User: The target is a PKD domain-containing protein from a Candidatus Kuenenbacteria bacterium, possibly just one domain of it: MSDKVKFLEKPYLRLRKAEVKGNSVTIGIEKYVLYDFPLGSGKKADEDREALLHLVKDNFAILIDYWAVDWDYDGLTFKSQWQDLRGLGRKTKIVTTEKEHIYEKVGKHTIAVRVVDIFGNDATATMEVKI

The starting design is a 94-residue minibinder: SDEDEEEFAELVSRYFARVFRLSAEHEGDPDKIEEIAERLAEEFLEDAKEIELSADQKLRILHEVYEKIRAKFGNPVLRELRNRFIVALLKADQ

Where do they meet?

Reply: Binder helix 4 lies against the target's loop residues P38, L39, I118 and F119 and helical residue D48. Helix 3 reaches the target's R86 loop and D65, while helix 2 meets its K44. All structures and binding outcomes here are predictions, with no measured affinities behind them.

User: What happens with I86T? The binder's I86, in helix 4, rests on target I118 and F119.

Reply: It is computed to be favorable. Threonine keeps only the I118 contact, while binder H63 gains a hydrogen bond to target D65. The smaller side chain may let the helices settle differently. This mutant becomes the parent sequence.

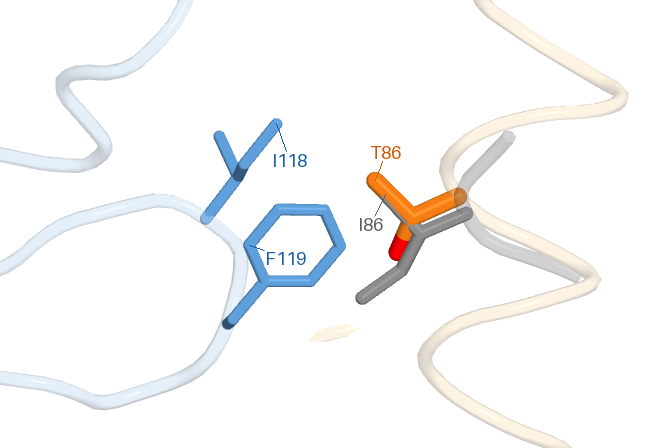
I86T beside target I118 and F119, with the old side chain gray, the new one orange and target residues blue. Each close-up shows one of several predicted models, with close polar atoms joined by dashes; the description keeps to bonds found in a majority of the models.

User: And V87L/K91L, also in helix 4? V87 touches target L39, D48 and F119; K91 forms a salt bridge with D48 and touches A51.

Reply: That is a large predicted loss, and no reliable complex emerges. Either mutation could be responsible.

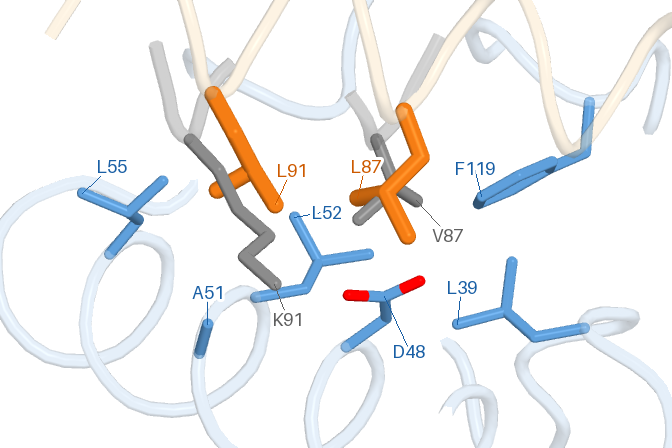
V87L/K91L with target L39, D48, A51, L52, L55 and F119.

User: What about V87L alone, against those same target residues, L39, D48 and F119?

Reply: Computed binding again goes down sharply, with no dependable placement. V87L is therefore enough to account for the previous result. Leucine is just one carbon larger than valine but branches farther out, which suggests a tight fit here.

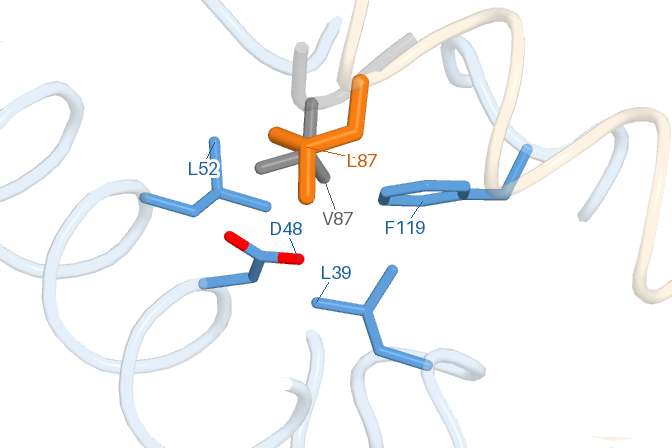
V87L with target L39, D48, L52 and F119.

User: How does H63N/Y66R fare in helix 3? H63 hydrogen-bonds to target D65, and the binder's Y66 has no lasting target contact.

Reply: The predicted effect is strongly negative. The binder finds no convincing position, leaving no contacts to tell the mutations apart.

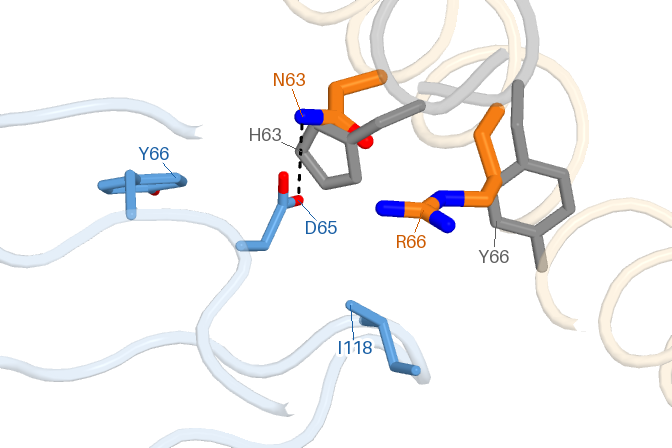
Binder H63N/Y66R with target D65, Y66 and I118.

User: And Y66R by itself, replacing that noncontacting tyrosine?

Reply: It is predicted to weaken binding greatly, again without a reliable complex. Interface contacts don't explain this. The ring may support the binder's own helix packing, which a charged arginine would do poorly.

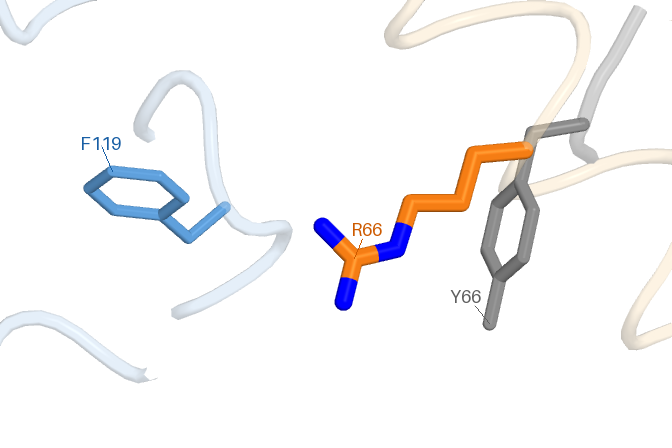
Binder Y66R laid onto the earlier design's pose, near target F119.

User: What does E50K/H63N/K91L do? E50, in helix 2, has no steady target partner, H63 bonds to target D65, and K91 touches target D48 and A51.

Reply: It brings a large predicted gain, and all three mutations enter the parent sequence. K50 stays clear of the target, N63 keeps the D65 hydrogen bond, and L91 lies against D48 and A51 without the salt bridge. Binder R60 trades D65 for the target's G87 backbone and L88. Nonpolar packing at 91 may help, but no mutation can be credited individually. Two of them appeared in earlier losses, so a combination can hide a usable change.

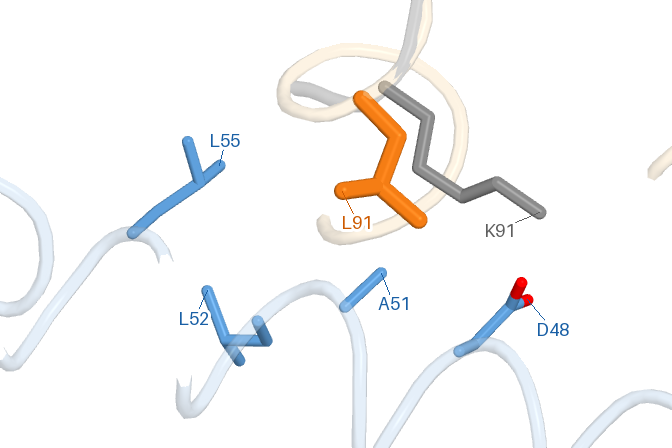
K91L with target D48, A51, L52 and L55.

User: What about E38Y in helix 2, where the glutamate lies against target K44?

Reply: Computed binding is essentially unchanged, and the parent sequence stays. Tyrosine also lies against K44, so a negative charge seems dispensable here.

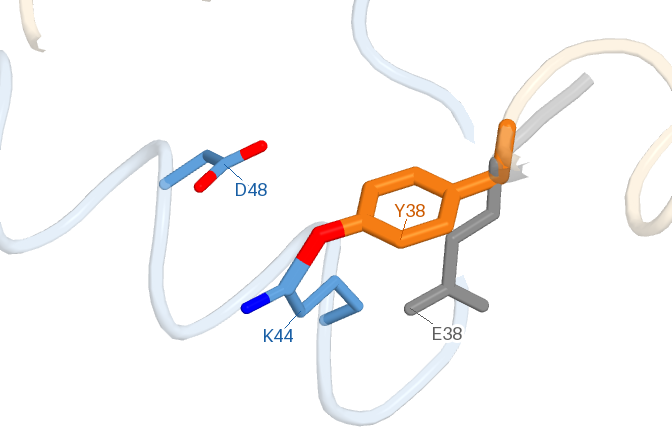
E38Y with target K44 and D48.

User: And R82K/R84W/L91Y in helix 4? R82 touches target F119 and hydrogen-bonds to its backbone, R84 bonds to the backbone of target L39 and S41, and L91 covers D48 and A51.

Reply: This mutant is computed to be highly unfavorable and yields no trustworthy complex. Losing arginine's hydrogen bonds or adding two bulky rings could each contribute.

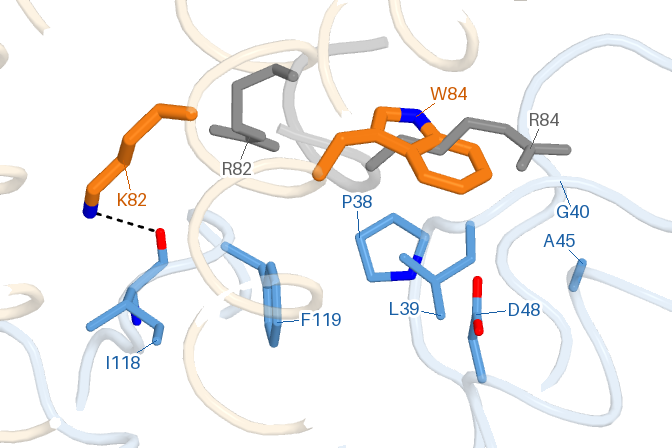
R84W and R82K with target P38, L39, G40, A45, D48, I118 and F119.

User: How about E34D/L59K/E80S? E34 in helix 2 bonds to the target's S41 backbone, L59 in helix 3 touches its R86, and E80 in helix 4 touches its L39 and G40.

Reply: The predicted effect is negative. D34 still bonds to S41, but K59 and S80 only graze their partners. Serine may be too short, and lysine may be repelled by R86, though neither is isolated.

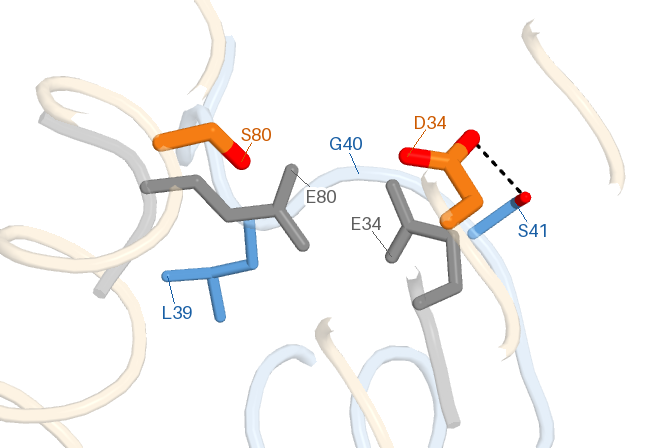
E34D and E80S with target L39, G40 and S41.

User: What if R84W comes alone, replacing the arginine bonded to the target's L39 and S41 backbone?

Reply: Computed binding goes down. Tryptophan leans on target K44 and A45 instead, which apparently cannot make up for the lost hydrogen bonds. The drop is milder than with R82K/R84W/L91Y, so the other mutations probably added to that loss.

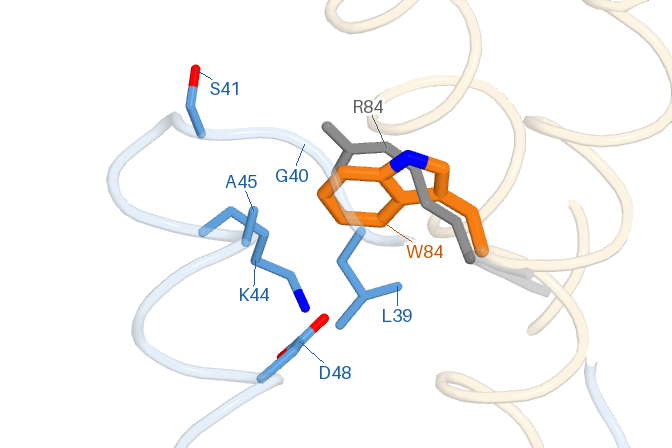
R84W with target L39, G40, S41, K44, A45 and D48.

User: And E34R/D56K? E34 bonds to the target's S41 backbone. D56, in helix 3, forms a salt bridge with target R86, touches K93 and bonds to the I94 backbone.

Reply: The pair is predicted to weaken binding substantially. R34 touches S41 without a hydrogen bond, and K56 meets target G87, T92 and K93 with no salt bridge. A positive charge beside this basic loop is a plausible cause, but E34R may share the blame.

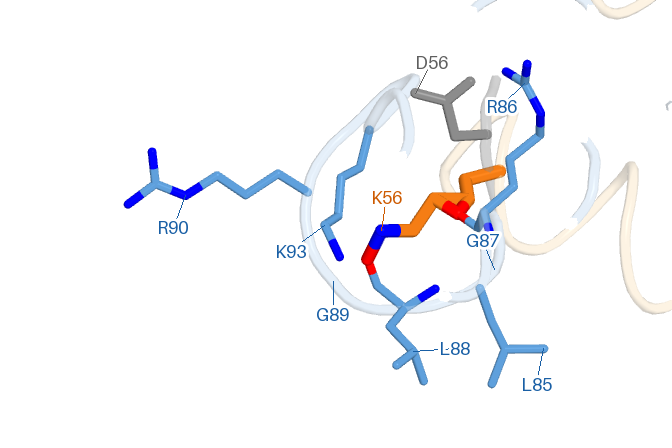
D56K with target L85, R86, G87, L88, G89, R90 and K93.

User: What about Q57D in helix 3? The glutamine only brushes target G87, G89 and T92.

Reply: The predicted effect is neutral, so it is not kept. Aspartate just grazes G89, perhaps too peripheral a contact for its charge to matter.

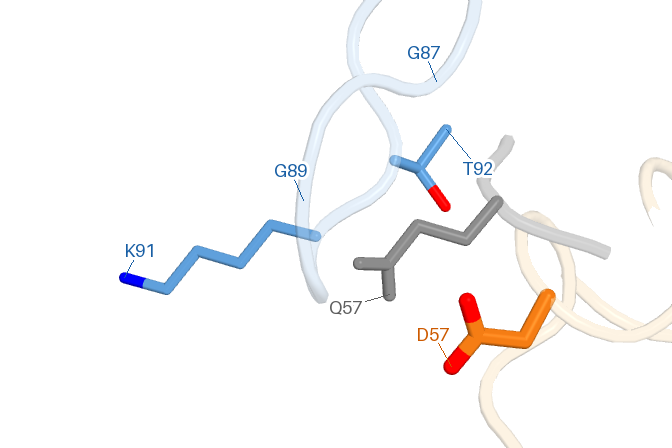
Q57D with target G87, G89, K91 and T92.

User: How does E38K/N63Y/L91M do? Those binder residues contact target K44, D65, and D48 with A51, respectively.

Reply: It is a heavy predicted loss, with no credible binding arrangement. Lysine could repel K44 and tyrosine could crowd D65, but the three effects can't be separated.

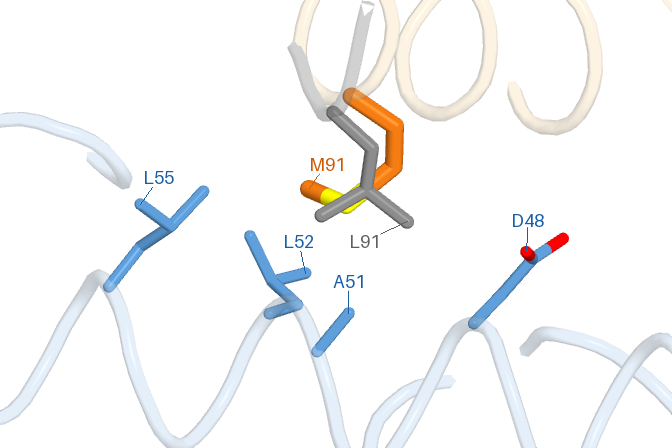
L91M with target D48, A51, L52 and L55.

User: And L90D in helix 4, where leucine rests on target I62?

Reply: Computed binding goes down steeply, and the binder has no well-defined placement. Burying a carboxylate against a nonpolar side chain probably costs too much water contact.

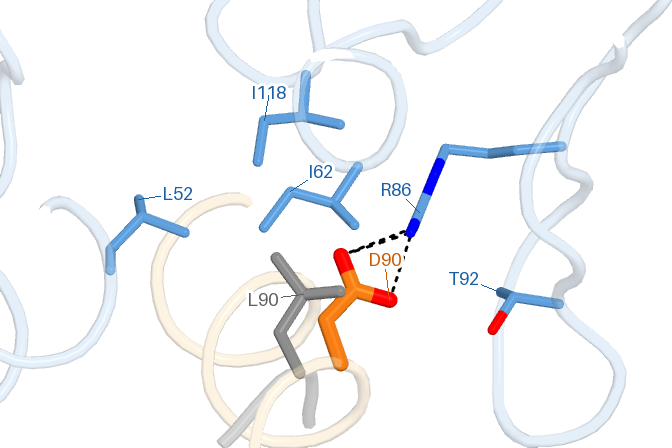
L90D with target L52, I62, R86, T92 and I118.

User: What about V87A/L90Y? V87 contacts target L39, D48 and F119, and L90 contacts I62.

Reply: Together they are computed to be very unfavorable. A87 retains only L39, while Y90 reaches target L52, I62 and R86 and bonds to the I62 backbone. Alanine may leave a cavity, or tyrosine may crowd the site. Either way, a residue's extra contacts do not guarantee a better design.

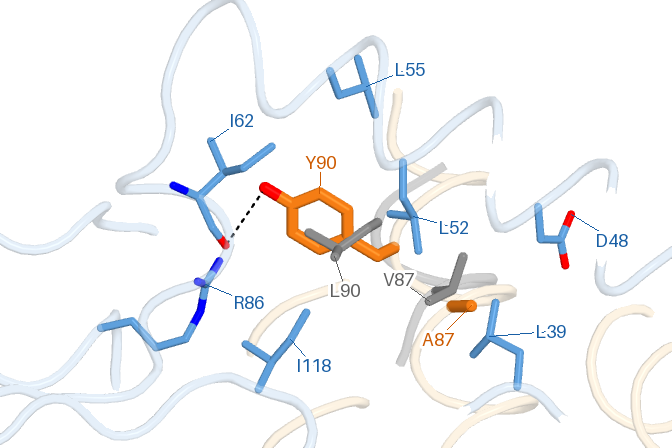
V87A/L90Y with target L39, D48, L52, L55, I62, R86 and I118.

User: And R60Q/A88K? R60 in helix 3 bonds to the target's G87 backbone and touches its L88. A88 in helix 4 has no regular target contact.

Reply: This mutant is predicted to strengthen binding and becomes the parent sequence. Q60 makes no steady contact, while K88 forms a salt bridge with target D48, restoring the pairing lost with K91L. That may help, as may removing an arginine near the target's basic loop; their shares are unknown.

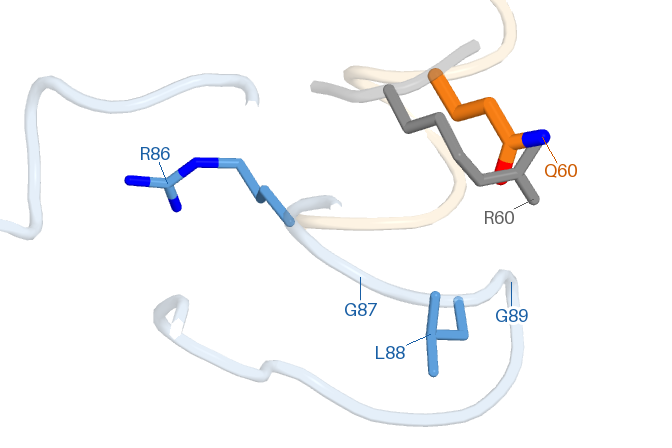
R60Q with target R86, G87, L88 and G89.

User: What does P30E do? This helix 2 proline has no persistent target contact.

Reply: Computed binding holds about level, and the parent sequence stays. Glutamate finds no steady partner either, so this position probably lies outside the interface.

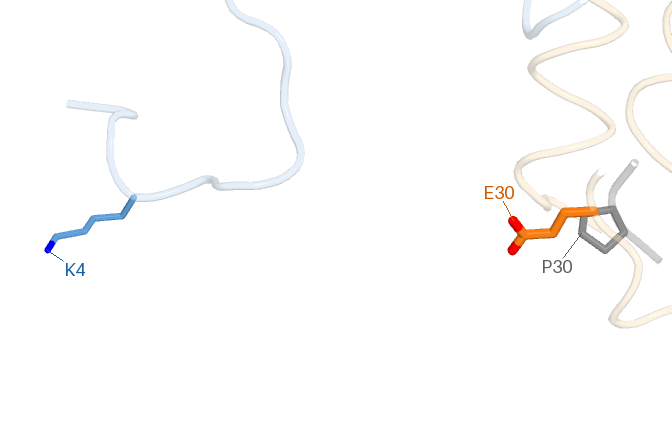
P30E with target K4.

User: And L59M in helix 3, where leucine now only skims target R86?

Reply: It is a predicted gain and is carried forward. Methionine packs against R86, probably because its longer, flexible chain reaches the arginine without bringing a like charge.

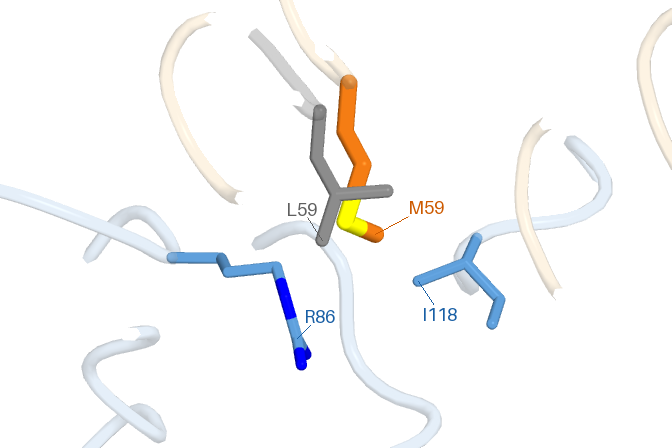
L59M with target R86 and I118.

User: Which design is best overall?

Reply: The one carrying E50K/L59M/R60Q/H63N/I86T/A88K/K91L. It is predicted to bind far more strongly than the start, with a confidently modelled interface: SDEDEEEFAELVSRYFARVFRLSAEHEGDPDKIEEIAERLAEEFLEDAKKIELSADQKMQILNEVYEKIRAKFGNPVLRELRNRFTVKLLLADQ

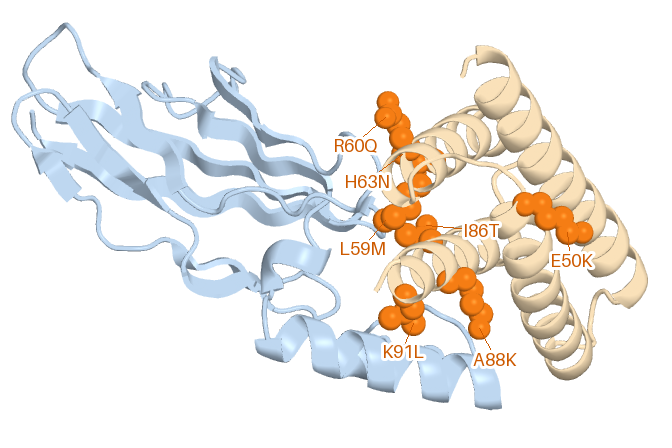
The whole final complex, with the target pale blue, the binder pale orange and side chains that differ from the start as orange spheres.

User: So what does this target want from a binder?

Reply: The predictions favor a closely fitted helix 4: valine at 87 against target L39, L52 and F119, nonpolar leucine at 90 against target I62, and the smaller threonine at 86 beside target I118. Around these, binder R82, N83 and R84 hydrogen-bond to the target's loop backbones. Binder K88 and L91 meet target D48 with charge and packing, though each arrived alongside other mutations.

At the target's R86, the favored design places acidic D56 and flexible, uncharged M59. Its E34 bonds to target S41, while position 38 tolerates glutamate or tyrosine beside target K44.

The predictions argue against leucine at binder position 87, aspartate at 90, tryptophan at 84 and arginine at 66, even though 66 makes no steady target contact. Less certainly, they also argue against lysine at 56 or 59, facing the target's basic loop.